Side-chain recognition between a minibinder and a LuxR-type protein

The surface covered by the binder combined aromatic and aliphatic side chains with several arginines, spread over short stretches of helix and neighbouring loops. It belonged to an HTH LuxR-type domain-containing protein from Branchiibius, and the binder was a helical miniprotein of 72 residues. All structures and binding effects described here were computed, and none was measured.

Target sequence, possibly one domain of the protein: MVILHSSPIVAEALRHGVRALDPAVAIDTKYSWTDFARTWDFAASWVIVDAYLDDHVPLALKVRSLVRVRSGVIVLGTMYSPALRDRALAEGAVTWLEPAQPLPDIVTDICAVTAVRPHGRPVTPRPGTALTDRELQLAGLHASRRGLTPTAIGRSLGLAPSTVKAHIAATRRKYRENGIPVRSREELAAALIADGYLVADDDWRRQARW

Starting binder: MDTVEDLIDRFEVLVLFYRDTGVEEILERMDKVLRELMERFGGPDRGVIRRFLRRYERQIRLVARARAARRR

The binder's first helix ran past target Arg70, Phe42, Trp33 and Arg134, while the following loop and second helix lay along target Ala37 to Trp40. Each variant was compared with the template, the best design up to that point.

Grafting F17M+V23D onto the starting template was predicted to loosen its grip greatly, and no reliable complex emerged. Binder Phe17 had rested against target Trp33, Ala37 and Trp40, and loop residue Val23 against target Arg38. Flexible methionine may have been a poor replacement for a ring among aromatics, although the new aspartate could also have been responsible.

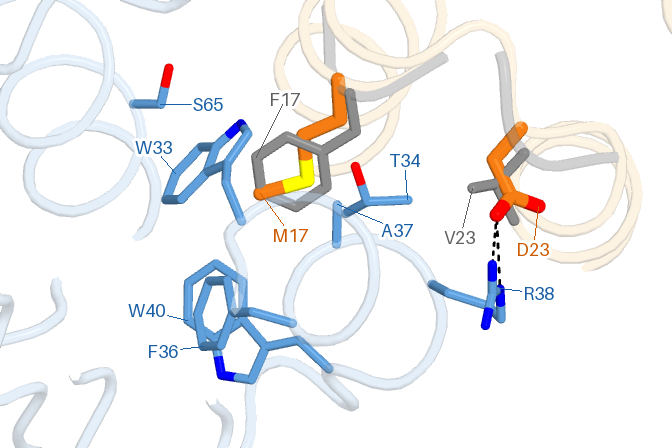
F17M+V23D near target Trp33, Ala37, Arg38 and Trp40, with old side chains gray, new ones orange and target residues blue. Throughout, dashed lines are the polar contacts of just the one model drawn; a bond that most other predictions lack is treated as absent in the text.

Variant V13A+R19T had far lower predicted affinity. Binder Val13 had nestled among target Phe42, Ser65, Arg68 and Val69, a patch that alanine only grazed. Thr19 replaced an arginine beside target Arg134 and hydrogen-bonded to target Gln137, but binder Asp20 lost its bond to target Trp33. Reduced nonpolar contact at position 13 was a plausible cause.

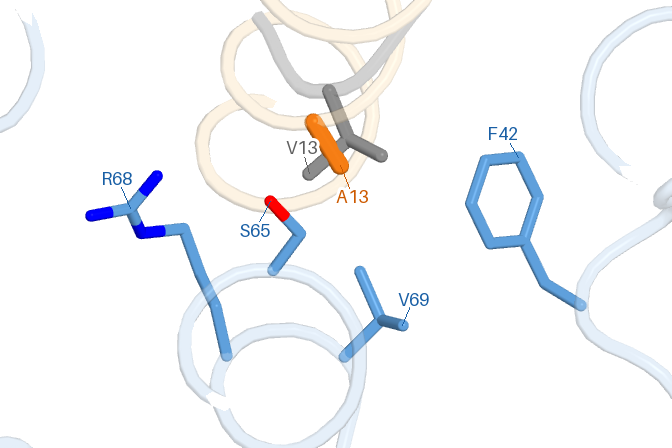
V13A beside target Phe42, Ser65, Arg68 and Val69.

With V13T+V23Y, the binder ranked far below the template in predicted binding and could not be placed with confidence. Threonine kept valine's shape but brought a hydroxyl to a largely nonpolar patch, while tyrosine added bulk where Val23 had met target Arg38. Either could have been costly.

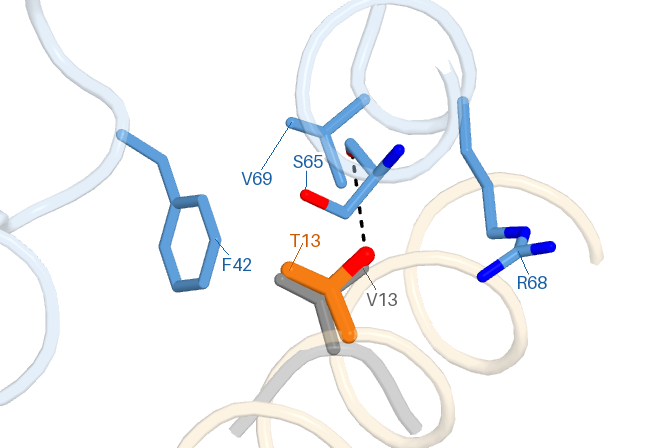
V13T beside target Phe42, Ser65, Arg68 and Val69.

Introducing V23L+I26F weakened the modelled grip. Leu23 still touched target Arg38, and Phe26, in the second helix, reached both Ala37 and Arg38. Binder Glu12 gained a salt bridge to target Arg68, but binder Arg29 lost its hydrogen bond to the Arg38 backbone, suggesting that the added bulk disturbed the helix's seating.

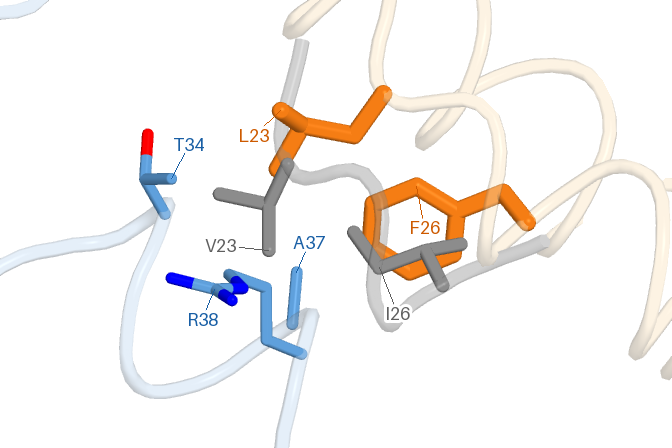
V23L+I26F near target Thr34, Ala37 and Arg38.

Predicted affinity was higher for R19F+E57K, which became the template. Binder Arg19 had placed its positive charge close to target Arg134. Phenylalanine removed that pairing and lay against target Arg134, Gln137 and Leu159. Position 57, in the third helix, had no lasting target contact before or after. The ring offered the visible explanation, but the gain belonged to the pair.

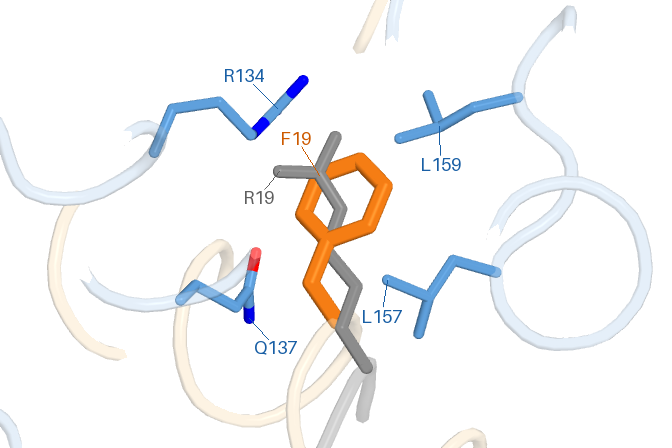
R19F among target Arg134, Gln137, Leu157 and Leu159.

D9F+R29F likely put the binder far below the template, with no dependable bound arrangement. Binder Asp9 had leaned on target Arg68, and Arg29 had hydrogen-bonded to the backbone of target Ala37, Arg38 and Trp40. A phenyl ring cannot donate such bonds, which probably contributed to the loss.

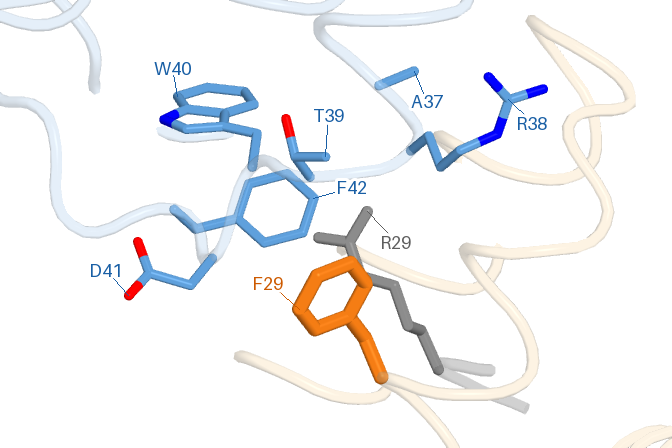
R29F beside the target segment from Ala37 to Phe42.

Adding R10M+L14F was expected to loosen the hold on the target. Both original side chains had touched target Phe42. Phe14 still did, but Met10 only brushed Phe42 and Val69. Although binder Phe17 reached target Phe36, the hydrogen bonds from binder Asp20 to Trp33 and from Arg29 to Ala37 disappeared, perhaps because the binder had shifted.

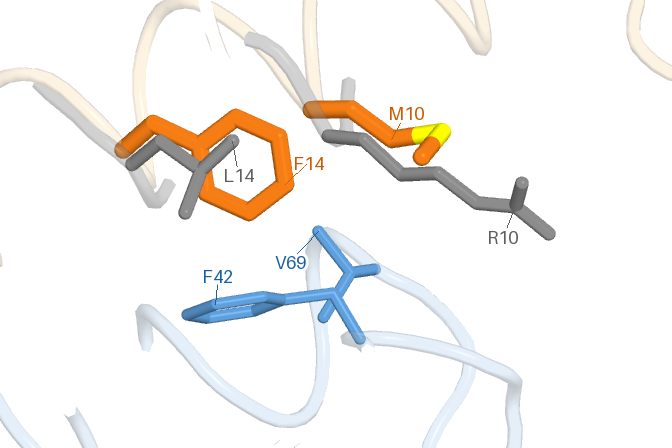
R10M+L14F near target Phe42 and Val69.

For V13E+L16K, computed affinity fell sharply and the binding geometry was uncertain. Binder Leu16 had contacted target Asp133, which lysine might have complemented. Glutamate, however, put a charge at the valine's largely nonpolar site, where it would probably have been costly to bury.

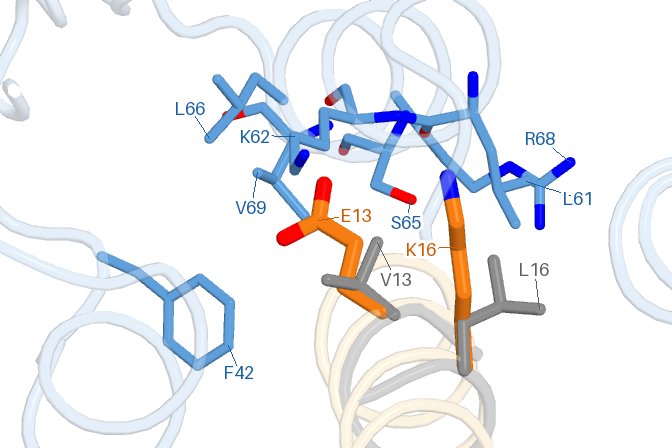
V13E+L16K laid onto the earlier design's pose, near target Phe42, Leu61, Ser65, Arg68 and Val69.

With R10K+D20P, the binder likely ranked below the template. Lys10 preserved the contact with target Phe42. Pro20 stayed against target Val57 but lacked the aspartate's hydrogen bonds to Trp33 and Gln137, and binder Arg29 traded its backbone partner Ala37 for Thr39. The missing bonds, together with proline's tendency to distort helices, could have explained the decline.

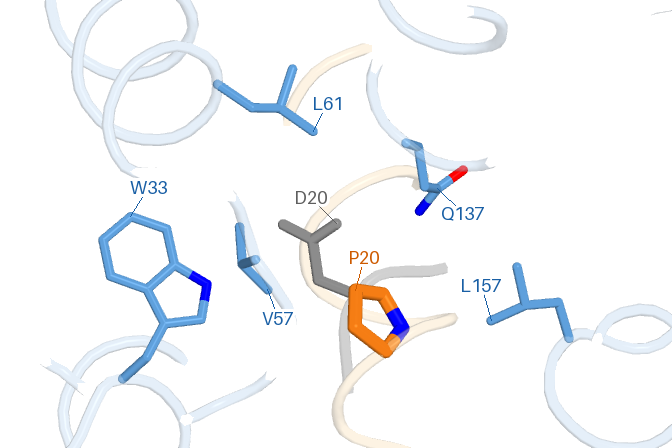
D20P near target Trp33, Val57 and Gln137.

Grafting D6T+F19R onto the template left its predicted grip about the same, so the template was retained. Thr6 gave up the salt bridge to target Arg70. The restored Arg19 again approached target Arg134, but its backbone hydrogen-bonded to Gln137. Neither the bridge nor the ring therefore seemed essential, which cautioned against crediting Phe19 alone for the earlier gain.

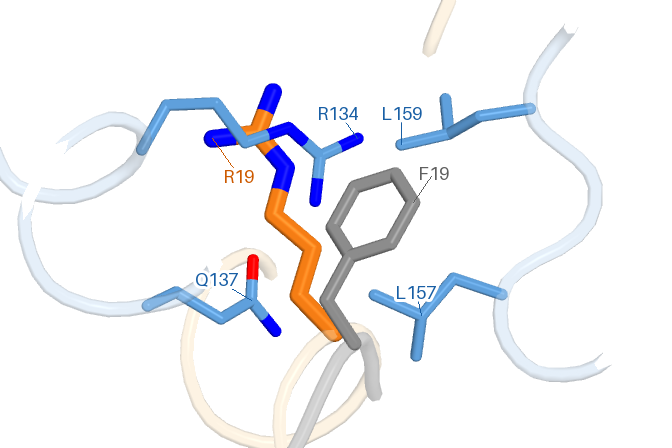
F19R among target Arg134, Gln137, Leu157 and Leu159.

Variant D9K+V23I had similar predicted affinity and was not carried forward. Lys9 still lay against target Arg68, though now near the like charge of Arg70, while Ile23 touched target Thr34 as well as Arg38. Either both positions were tolerant or opposing effects cancelled.

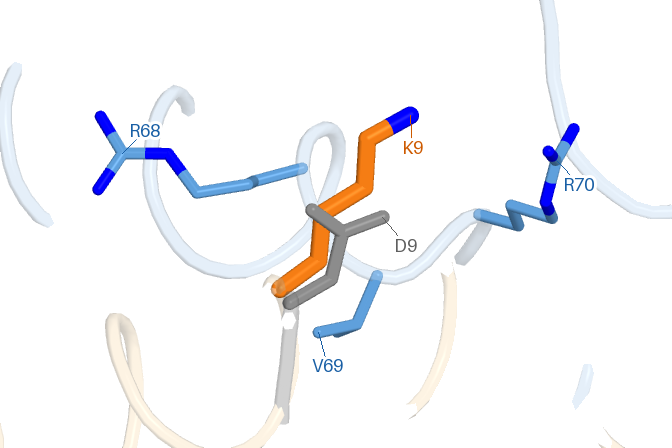
D9K beside target Arg68, Val69 and Arg70.

F17K+D20L placed the binder far behind the template in predicted binding, without a credible docked structure. Lysine brought a charge to the site lined by target Trp33, Ala37 and Trp40, and leucine could not hydrogen-bond to Trp33 or Gln137. Each substitution appeared to oppose the chemistry of its surroundings.

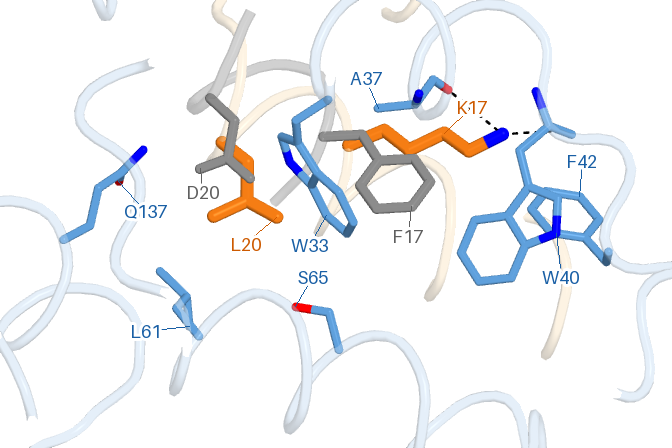
F17K+D20L near target Trp33, Ala37, Trp40 and Gln137.

Introducing D20Q+R29K tightened the modelled grip, and this variant became the template. Gln20 kept the aspartate's hydrogen bonds and its contact with target Val57, without the charge. Lys29 bonded to the backbone of target Arg38 and Trp40, no longer to Ala37, and rested on Thr39. Binder Leu16 reached target Leu61, while Glu25 lost a salt bridge to target Arg38. Both substitutions preserved hydrogen bonding, and perhaps their altered reach gave a better fit.

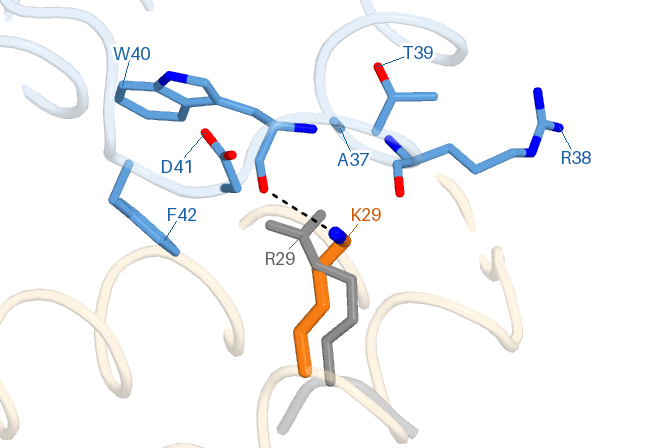
R29K beside the target segment from Ala37 to Phe42.

Predicted affinity was far lower for D9E+L14E. Glu9 formed a salt bridge with target Arg70, but Glu14 set a carboxylate against target Phe42, probably a poor exchange for leucine. Despite some gains elsewhere, binder Val13 lost contact with target Ser65, Leu16 with Leu61, and Gln20 with its hydrogen-bond partner Gln137.

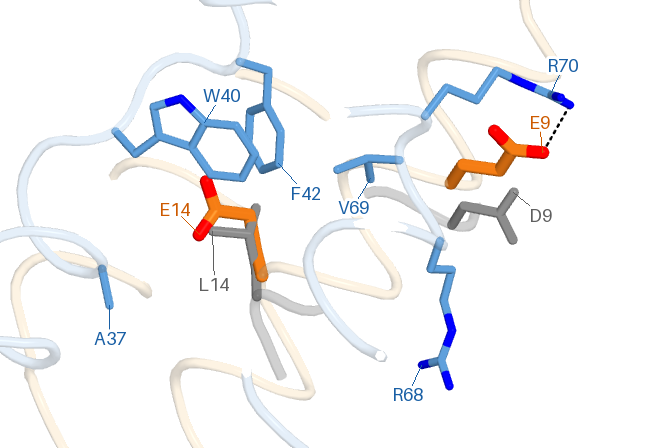
D9E+L14E near target Phe42, Arg68 and Arg70.

With R10E+K29E, the binder likely ranked far below the template. Glu10 still touched target Phe42, but Glu29 had no persistent contact, and binder Gln20 lost its bond to target Gln137. Backbone carbonyls accept hydrogen bonds, so a carboxylate presumably could not stand in for lysine's ammonium group.

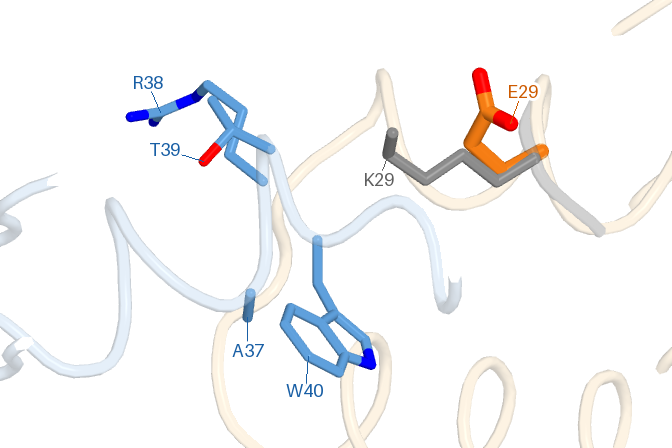
K29E beside target Ala37, Arg38, Thr39 and Trp40.

Grafting F17W+Y56N onto the template improved its predicted grip, and both substitutions were kept. Trp17 retained the contacts with target Trp33, Ala37 and Trp40, extended to Phe36, Ser65 and Leu66, and hydrogen-bonded to Ser65. Salt bridges formed from binder Asp9 and Glu12 to target Arg68, and from Glu25 to Arg38. Position 56 had no steady target contact in either form, so the larger indole was the likelier cause, though it was not tested alone.

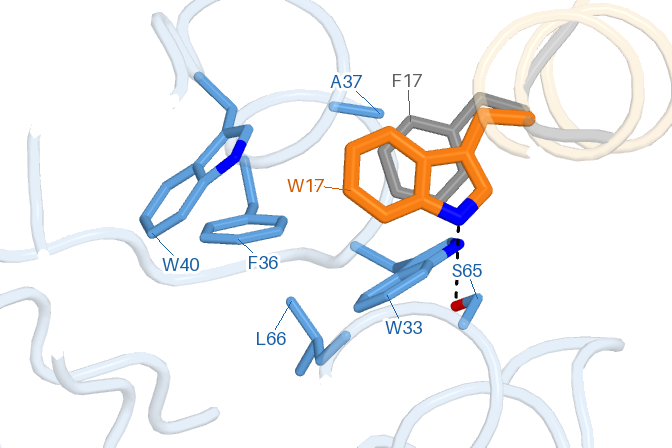
F17W among target Trp33, Phe36, Ala37, Trp40, Ser65 and Leu66.

This variant was the best overall, with a confidently modelled interface and far better predicted binding than the starting design. It carried F17W+R19F+D20Q+R29K+Y56N+E57K.

Final binder: MDTVEDLIDRFEVLVLWYFQTGVEEILEKMDKVLRELMERFGGPDRGVIRRFLRRNKRQIRLVARARAARRR

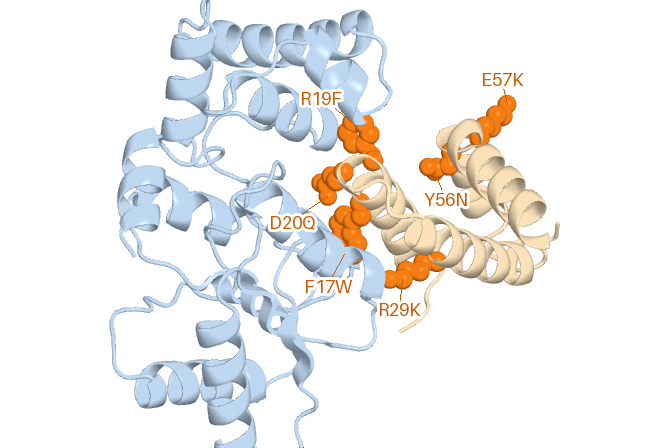
The final complex, with the target pale blue, the binder pale orange and side chains that differ from the start as orange spheres.

Taken together, the predictions favored a large aromatic residue, preferably tryptophan, at binder position 17, facing target Trp33 and Trp40. They favored valine at 13 against target Ser65, Arg68 and Val69, and leucine at 14 against Phe42. Position 20 appeared to need a polar group, such as glutamine's amide, for target Trp33 and Gln137, and position 29 a positive hydrogen-bond donor for the backbone around target Arg38. Phenylalanine at 19 and acidic residues facing target Arg68 and Arg70 fitted the surface but seemed less critical. Because substitutions came in pairs, these preferences remained inferences. The changes to avoid were a smaller or polar residue at 13, charge at 14 or 17, proline or leucine at 20, phenylalanine or glutamate at 29, and added bulk at 23 and 26 together.